# Side-chain substitutions in a minibinder against a PadR family regulator

The site on this PadR family transcriptional regulator posed a problem of mixed chemistry. Aromatic rings lay among amides and charged groups, spread across helices and loops, so a binder had to cover nonpolar surface while accommodating polar neighbors.

Target sequence: MGMGTEKRRGGLRYWILNLLYEKNLNGAKIMDEMEKQTMGWWRPSPGSVYPMLESMVEDGLITRLKDGKYDLTAKGKSTLETTGMRFGRTPRTVEGILGEISGFLSLLEDTVDSEIEKNERIRDQLEKLSERMLNLSRKF

Starting minibinder, 93 residues: PSVAERRFRRLLRALRRDSPIAYRFFMDFFIDNFLPRFRRRRRGRTREERAEIRAAFMAAAVHALASYIERFLRRSGGGSRRLRAALARYRRQ

Backbone model:
């Protein structure tokens, strides 16, 4: 959910993962931290945060603990750490690059799920990327 | 451009250079969530009030970005020397 008010949910999901990386938080504390980090300029509503948290649980990124706090799963940690990897001057590994691709795909999926504009150019680009990935897989 | 705005752009450039993905996620958050609050607060305001709101917004924006970069650096095993230096420069102010 979140379609009518937030078009790009990947940034918000990533921000939540960032918060939970440092410590376990419940939904109220997540909202408090977001407000604090923006000096009071932005506090997400419960109507946007709790559905987002439920979606993240369903996607296996976070888990709900018995005390009502959320914690990162291994997938959530991997997603966050892969997305945060340096693209600096050191050589990249195939595994690292695939992790980055996976992160961008997750962002794209979140964007598409929120609002989809019919666009044949986008569809064509996705189909071409899919073909390239298939060709790459055949080399292994 | 204000001091906060210059600091914001400087940190953004450093982040983009160090991790385009982390930059993209910050910008998605900023555009979708933070920027609309700025636009809402400016409606119906005088020119001088809008200038004050912009100054406060830019201070908050650079604070949010600096906090974001700090967390990014803690989990990424160091990040680039340039990004770390840019954050340190901001923190000294």
């Amino acid at each position: 959910m979140g379609m009518g008010t937030e078009k790009r949910r990947g940034g918000l999901r990533y921000w939540i993962l960032n918060l939970l990386y440092e410590k376990n938080l419940n939904g109220a504390k997540i909202m408090d931290e977001m407000e604090k980090q923006t000096m009071g300029w932005w506090r997400p509503s419960p109507g946007s945060v709790y559905p987002m948290l439920e979606s993240m649980v369903e996607d296996g990124l976070i888990t709900r603990l018995k005390d009502g706090k959320y914690d990162l799963t291994a997938k959530g940690k991997s997603t966050l750490e892969t997305t945060g990897m340096r693209f600096g001057r050191t050589p990249r590994t195939v595994e690292g690059i695939l992790g980055e691709i996976s992160g961008f795909l997750s962002l794209l999926e979140d964007t598409v799920d929120s609002e989809i504009e019919k666009n044949e150019r986008i569809r064509d680009q996705l189909e071409k990327l899919s073909e390239r990935m298939l060709n790459l897989s055949r080399k292994f | 451009p204000s001091v906060a705005e210059r600091r914001f752009r400087r940190l953004l450039r450093a982040l983009r250079r160090d991790s385009p993905i982390a930059y993209r996620f910050f910008m998605d958050f900023f555009i979708d969530n933070f920027l609309p609050r700025f636009r809402r607060r400016r409606r119906g305001r005088t020119r001088e009030e809008r200038a004050e709101i912009r100054a406060a917004f830019m201070a908050a924006a650079v604070h949010a970005l600096a906090s974001y970069i700090e967390r990014f650096l803690r989990r990424s095993g160091g990040g680039s020397r340039r990004l770390r230096a840019a954050l340190a420069r901001y923190r000294r102010q």

All structures and outcomes were computed rather than measured, with changes in binding reflecting how a model judged each variant's interface. Each candidate was built on the best design so far and compared with it. Substitutions always refer to the binder.

## F34->L and A60->I

The first candidate paired F34->L in helix 2 with A60->I in helix 3, and predicted binding was weaker. F34 had rested against target T38 and W41, and A60 against target M39 and W41. The variant had no reliable pose, so its contacts could not be read or either substitution blamed. Both were dropped.

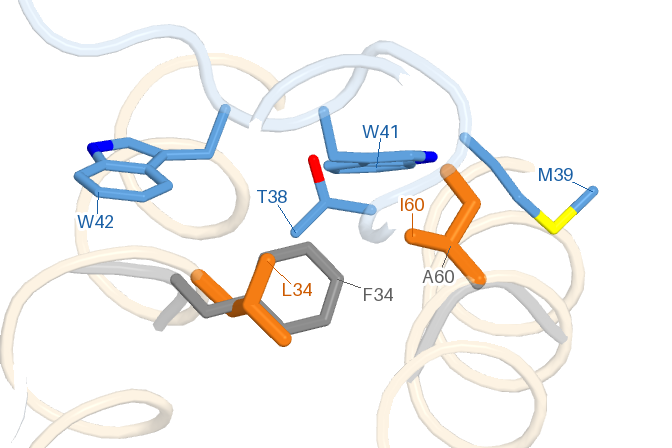
F34->L and A60->I overlaid on the earlier pose near target T38, M39, W41 and W42, with old side chains gray, new ones orange and target residues blue. Only one of the repeated predictions is pictured each time, with dashes for its possible hydrogen bonds; the text follows the consensus of the predictions, so the two can differ.

## R37->Q

R37->Q in helix 2 was expected to help. The arginine had contacted target W42, whereas the glutamine lay against both W41 and W42. Binder R41 also gained a hydrogen bond to the target W41 backbone, although binder D18 lost its salt bridge to target R86. A shorter, neutral side chain may have fitted the tryptophan pair better. This candidate became the best design so far.

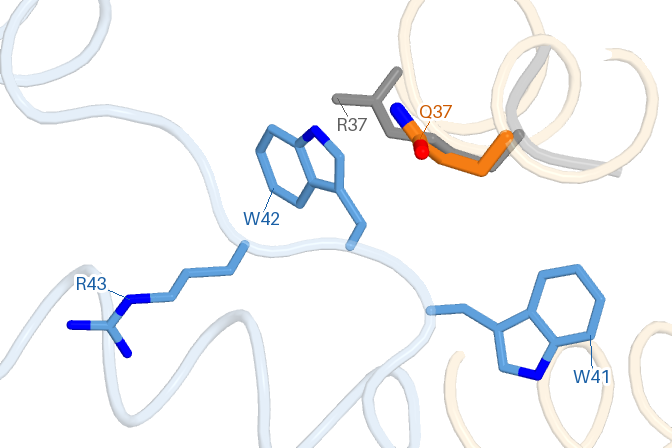
R37->Q beside target W41, W42 and R43.

## F38->L and S67->N

Combining F38->L in helix 2 with S67->N in helix 3 left predicted binding essentially unchanged. Leucine only grazed target W41, where the phenylalanine had packed, and asparagine remained as marginal to target Q37 as serine had been. Neither was retained.

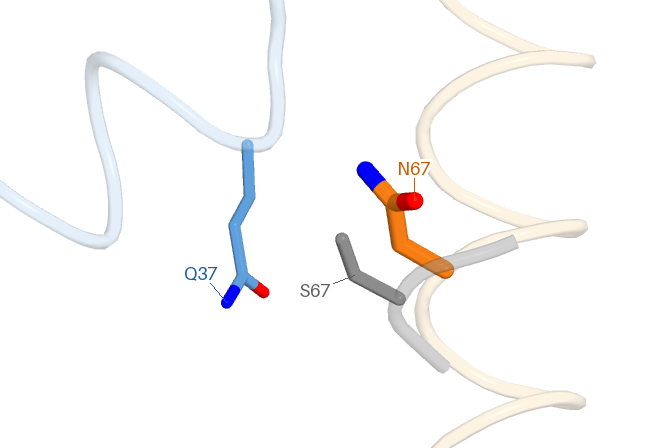
S67->N beside target Q37.

## F25->Q

The predicted effect of F25->Q in helix 2 was neutral. The ring had covered target G10, G11, Y14, T83 and L107. In a shifted pose, glutamine kept the Y14 contact and hydrogen-bonded to the backbone of target L80 and T83, possibly offsetting the lost packing. F25 stayed.

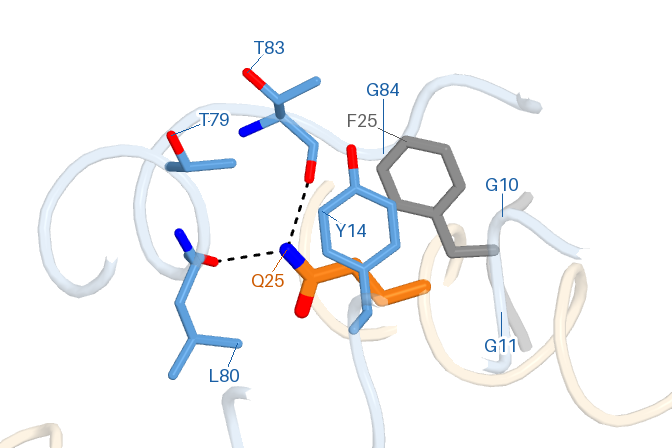
F25->Q among target G10, G11, Y14, L80, T83 and G84.

## R74->K

With R74->K in helix 3, the modelled interaction was about as strong as before. Lysine preserved the salt bridge to target E22, suggesting that either positive group could serve. Arginine was kept.

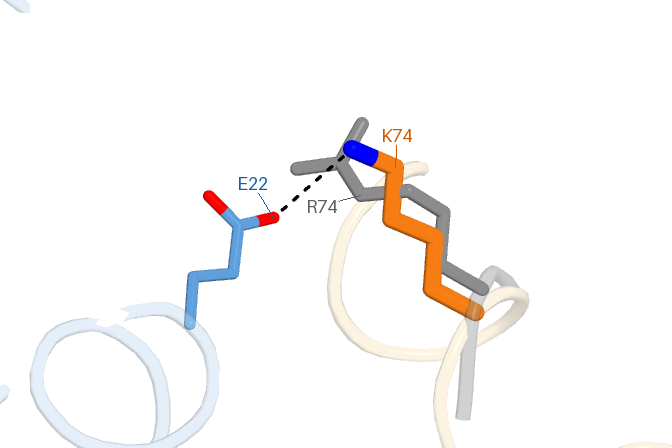
R74->K beside target E22.

## A56->S

A56->S in helix 3 made no appreciable difference to predicted binding. Alanine had scarcely reached target W41, while serine packed against it and formed a hydrogen bond. That bond may only have repaid the cost of removing water from the hydroxyl. The substitution was not adopted.

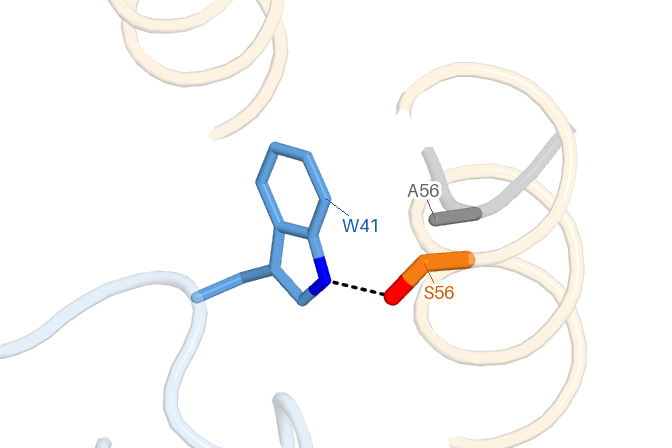
A56->S beside target W41.

## F34->L and R71->F

F34->L in helix 2 together with R71->F in helix 3 was computed to be favorable. The pose shifted, and L34 kept contact with target T38 but not W41. Position 71 exchanged salt bridges to target E22 and E33 for packing against W15, N18, L19, E22 and Q37.

Burying a ring on this partly nonpolar surface plausibly outweighed the lost charge pairs, though the candidate did not separate the two substitutions. Both were carried forward. Leucine was thus acceptable at position 34 here, which cast some suspicion on A60->I in the first candidate.

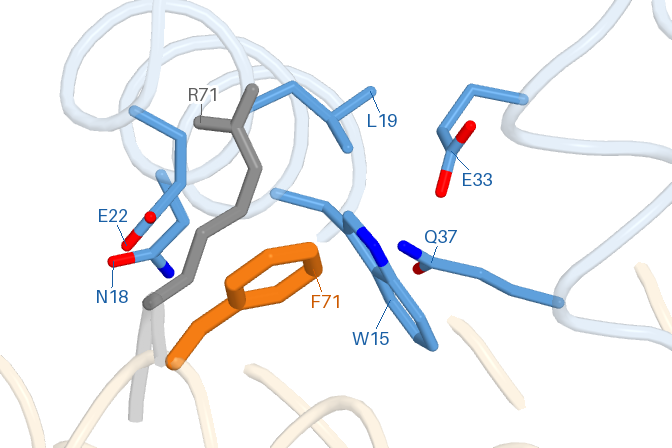
R71->F among target W15, N18, L19, E22, E33 and Q37.

## S67->V and R75->T

Predicted binding was stronger with S67->V and R75->T, both in helix 3. Valine added target W15 to the Q37 contact that serine had made. Threonine remained against target L80 but gave up the arginine's hydrogen bonds to Y14 and N18 and its packing on Y21.

The pose moved again, bringing binder S19, I21 and A22 into contact with target F87. Either the added nonpolar contact or the repositioning could have contributed, and neither substitution could be credited alone. The pair entered the best design so far.

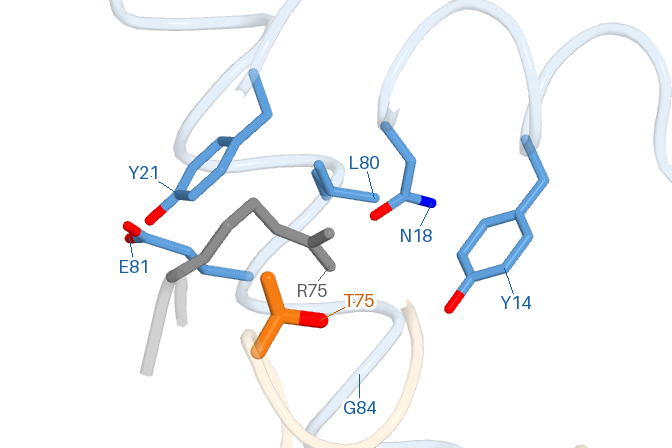
R75->T near target Y14, N18, Y21, L80, E81 and G84.

## A56->S

In this new background, A56->S was expected to hurt. Serine again hydrogen-bonded to target W41, which alanine only brushed, and neighboring binder residues gained contacts with that tryptophan. These gains did not explain the decline, but the bond had brought no predicted benefit in either background. A56 was retained.

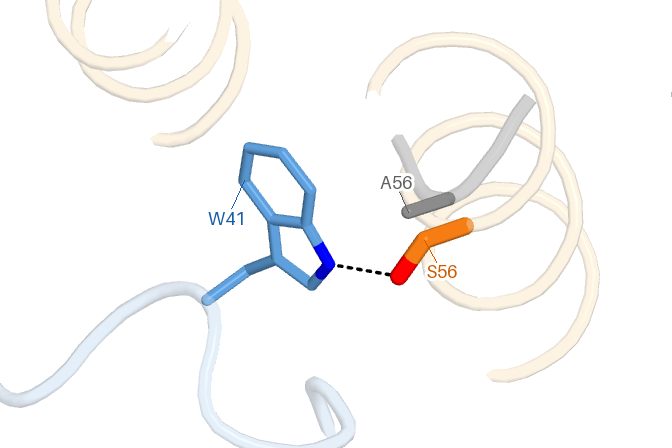
A56->S and target W41.

## F38->L

On its own, F38->L weakened the modelled interaction. Both side chains made only glancing contact with target W41. Elsewhere, binder N33 lost its hydrogen bond to target W42 while other contacts formed, so any cause was probably indirect. The candidate was set aside.

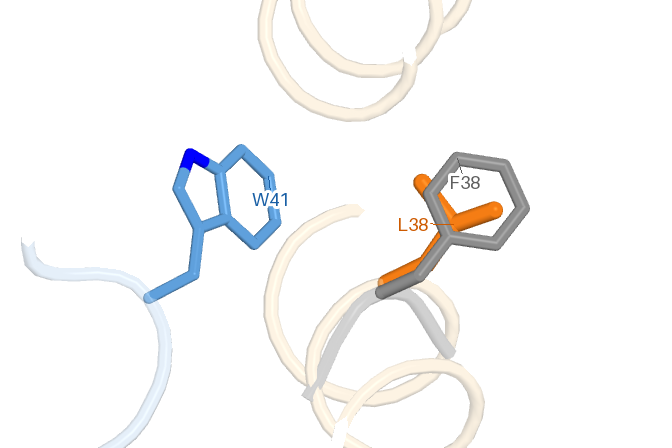
F38->L beside target W41, with the old binder overlaid on the new pose.

## F72->L

The predicted effect of F72->L in helix 3 was negative. Leucine still met target F87, but may have been a poorer partner for that ring than another aromatic. The hydrogen bond from binder N33 to target W42 also disappeared. F72 was kept.

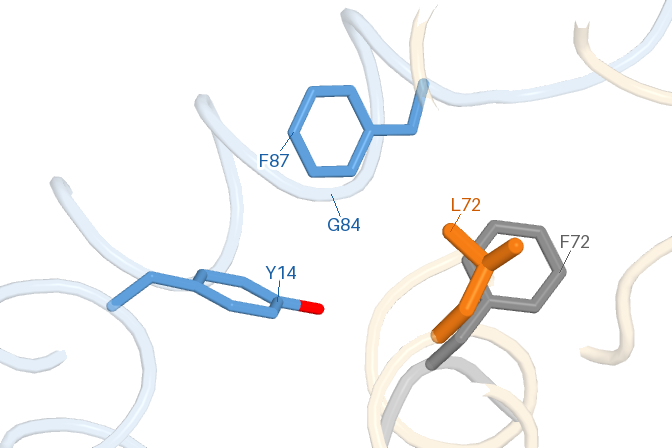
F72->L near target Y14, G84 and F87.

## F29->Q

F29->Q in helix 2 was computed to be strongly unfavorable. Phenylalanine had packed against target W15 and W42. Glutamine left both, instead touching target G11 and hydrogen-bonding to the L12 backbone, and binder N33 lost its bond to W42. A polar contact apparently could not replace a ring spanning the tryptophans, and the substitution was discarded.

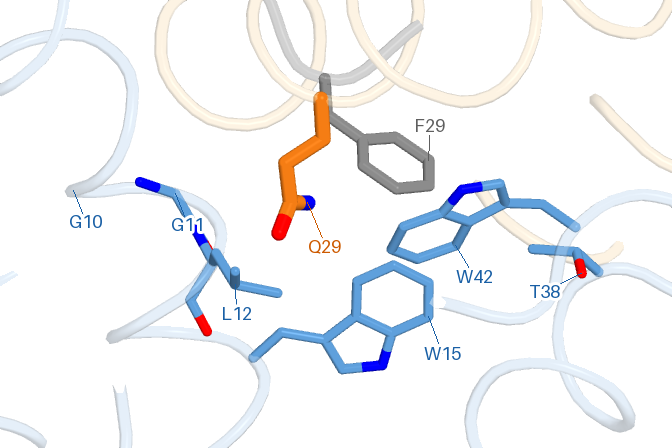
F29->Q among target G10, G11, L12, W15, T38 and W42.

## I21->Q

Predicted binding held steady with I21->Q in helix 2. Glutamine maintained the isoleucine's contact with target F87 and added a hydrogen bond to target T90. The position seemed to tolerate a polar group without gaining from it, and I21 remained.

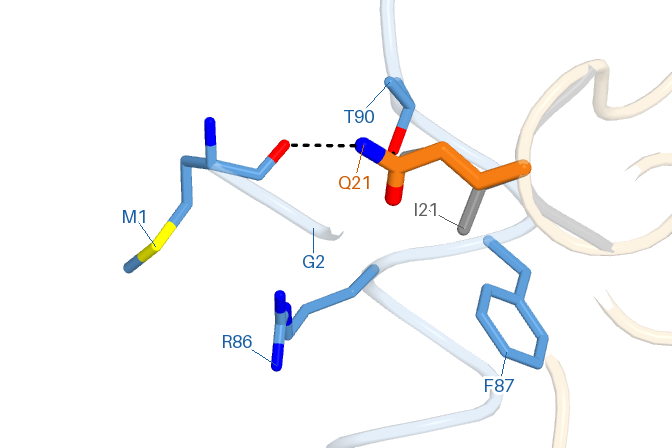
I21->Q near target R86, F87 and T90, with the old binder overlaid on the new pose.

## Y68->F

The modelled interaction became stronger with Y68->F in helix 3. Tyrosine had contacted target Y14, and phenylalanine reached both Y14 and W15. Binder F25 also gained packing on target G11 and Y14, and binder R74 a hydrogen bond to target N18. Removing the hydroxyl probably let the ring settle more closely among the aromatics. This candidate became the best design so far.

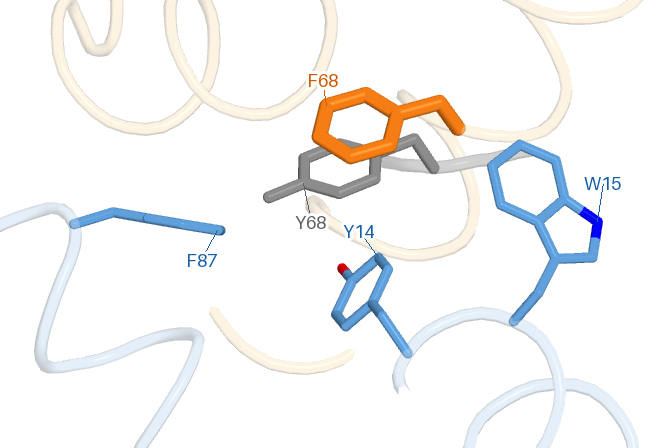
Y68->F near target Y14, W15 and F87.

## F68->W and F71->Q

Making F68->W and F71->Q together in helix 3 gave weaker predicted binding. Tryptophan preserved the contacts with target Y14 and W15. Glutamine at 71 lost those same partners, staying against target N18 and hydrogen-bonding to target Q37. The pose shifted, and binder V67 also left W15. Reduced aromatic packing was a plausible cause, although the larger ring at 68 could have contributed. Neither was kept.

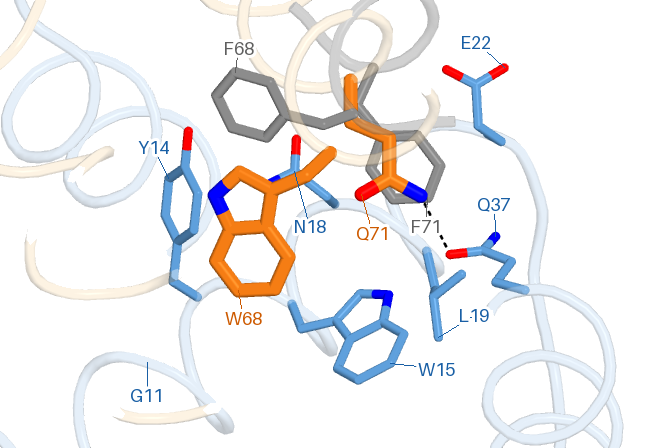
F68->W and F71->Q near target Y14, W15, N18 and Q37.

## F25->S and R41->T

F25->S with R41->T, both in helix 2, was expected to hurt severely. Serine retained only target F87, abandoning G10, G11 and Y14. Threonine still touched target W41 but lacked the arginine's hydrogen bond to the G40 backbone. Since glutamine had earlier been tolerated at 25, loss of the ring alone was an incomplete explanation. Serine's short reach, the missing bond or both may have mattered. The pair was rejected.

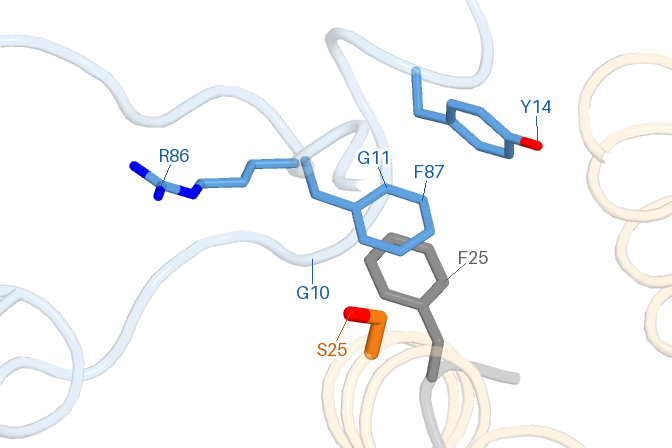
F25->S near target G10, G11, Y14, R86 and F87.

## F71->T

F71->T in helix 3 made predicted binding much weaker. Threonine contacted target N18 but no longer reached Y14 or W15. As the pose shifted, binder V67 lost target W15, L34 lost target W41, and N33 lost its bond to target W42. This single substitution suggested that the ring at 71 helped seat the wider interface, and F71 was retained.

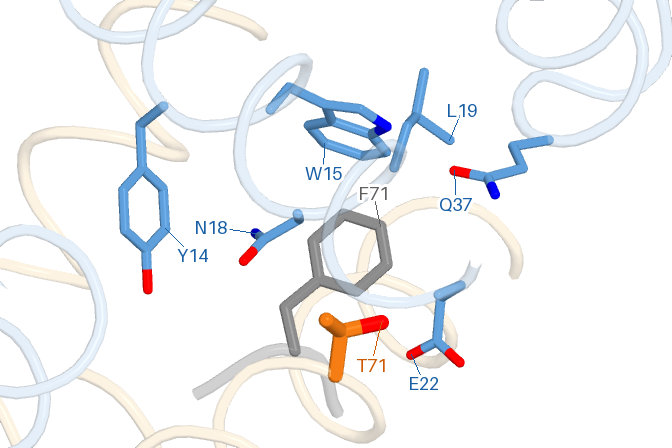
F71->T among target Y14, W15, N18, L19, E22 and Q37.

## The final design

The best design overall was the Y68->F candidate, which also carried F34->L, R37->Q, S67->V, R71->F and R75->T. Its interface was modelled with confidence, and its predicted binding was far stronger than that of the starting design.

Final sequence: PSVAERRFRRLLRALRRDSPIAYRFFMDFFIDNLLPQFRRRRRGRTREERAEIRAAFMAAAVHALAVFIEFFLRTSGGGSRRLRAALARYRRQ

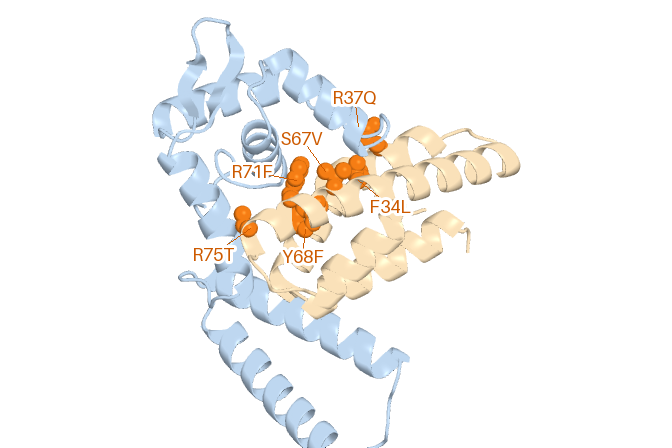
The final complex, with the target pale blue, the binder pale orange and side chains that differ from the start shown as orange spheres.

## What the target wants from a binder

The predictions favored aromatic packing around target Y14, W15 and W42. The clearest requirements were phenylalanine at binder position 29, against W15 and W42, and at 71, against Y14, W15 and N18. Phenylalanine was also preferred to tyrosine at 68 and to leucine at 72, where it met target F87. Position 25 accepted phenylalanine or, in an earlier pose, glutamine.

Around target W41 and W42, the predictions favored neutral glutamine over arginine at binder 37, alongside the hydrogen bonds of N33 and R41. Binder L34, V67 and T75 suited the site, although each arrived as part of a pair. Either arginine or lysine at 74 could pair with target E22.

The main thing to avoid was a polar replacement for the rings at 29 and 71, followed by shortening 25 and 41 together. Serine at 56 and leucine at 38 were neutral at best. New hydrogen bonds from positions 21, 25, 29 and 56 never brought a predicted gain, whereas each retained step extended packing onto a target tryptophan.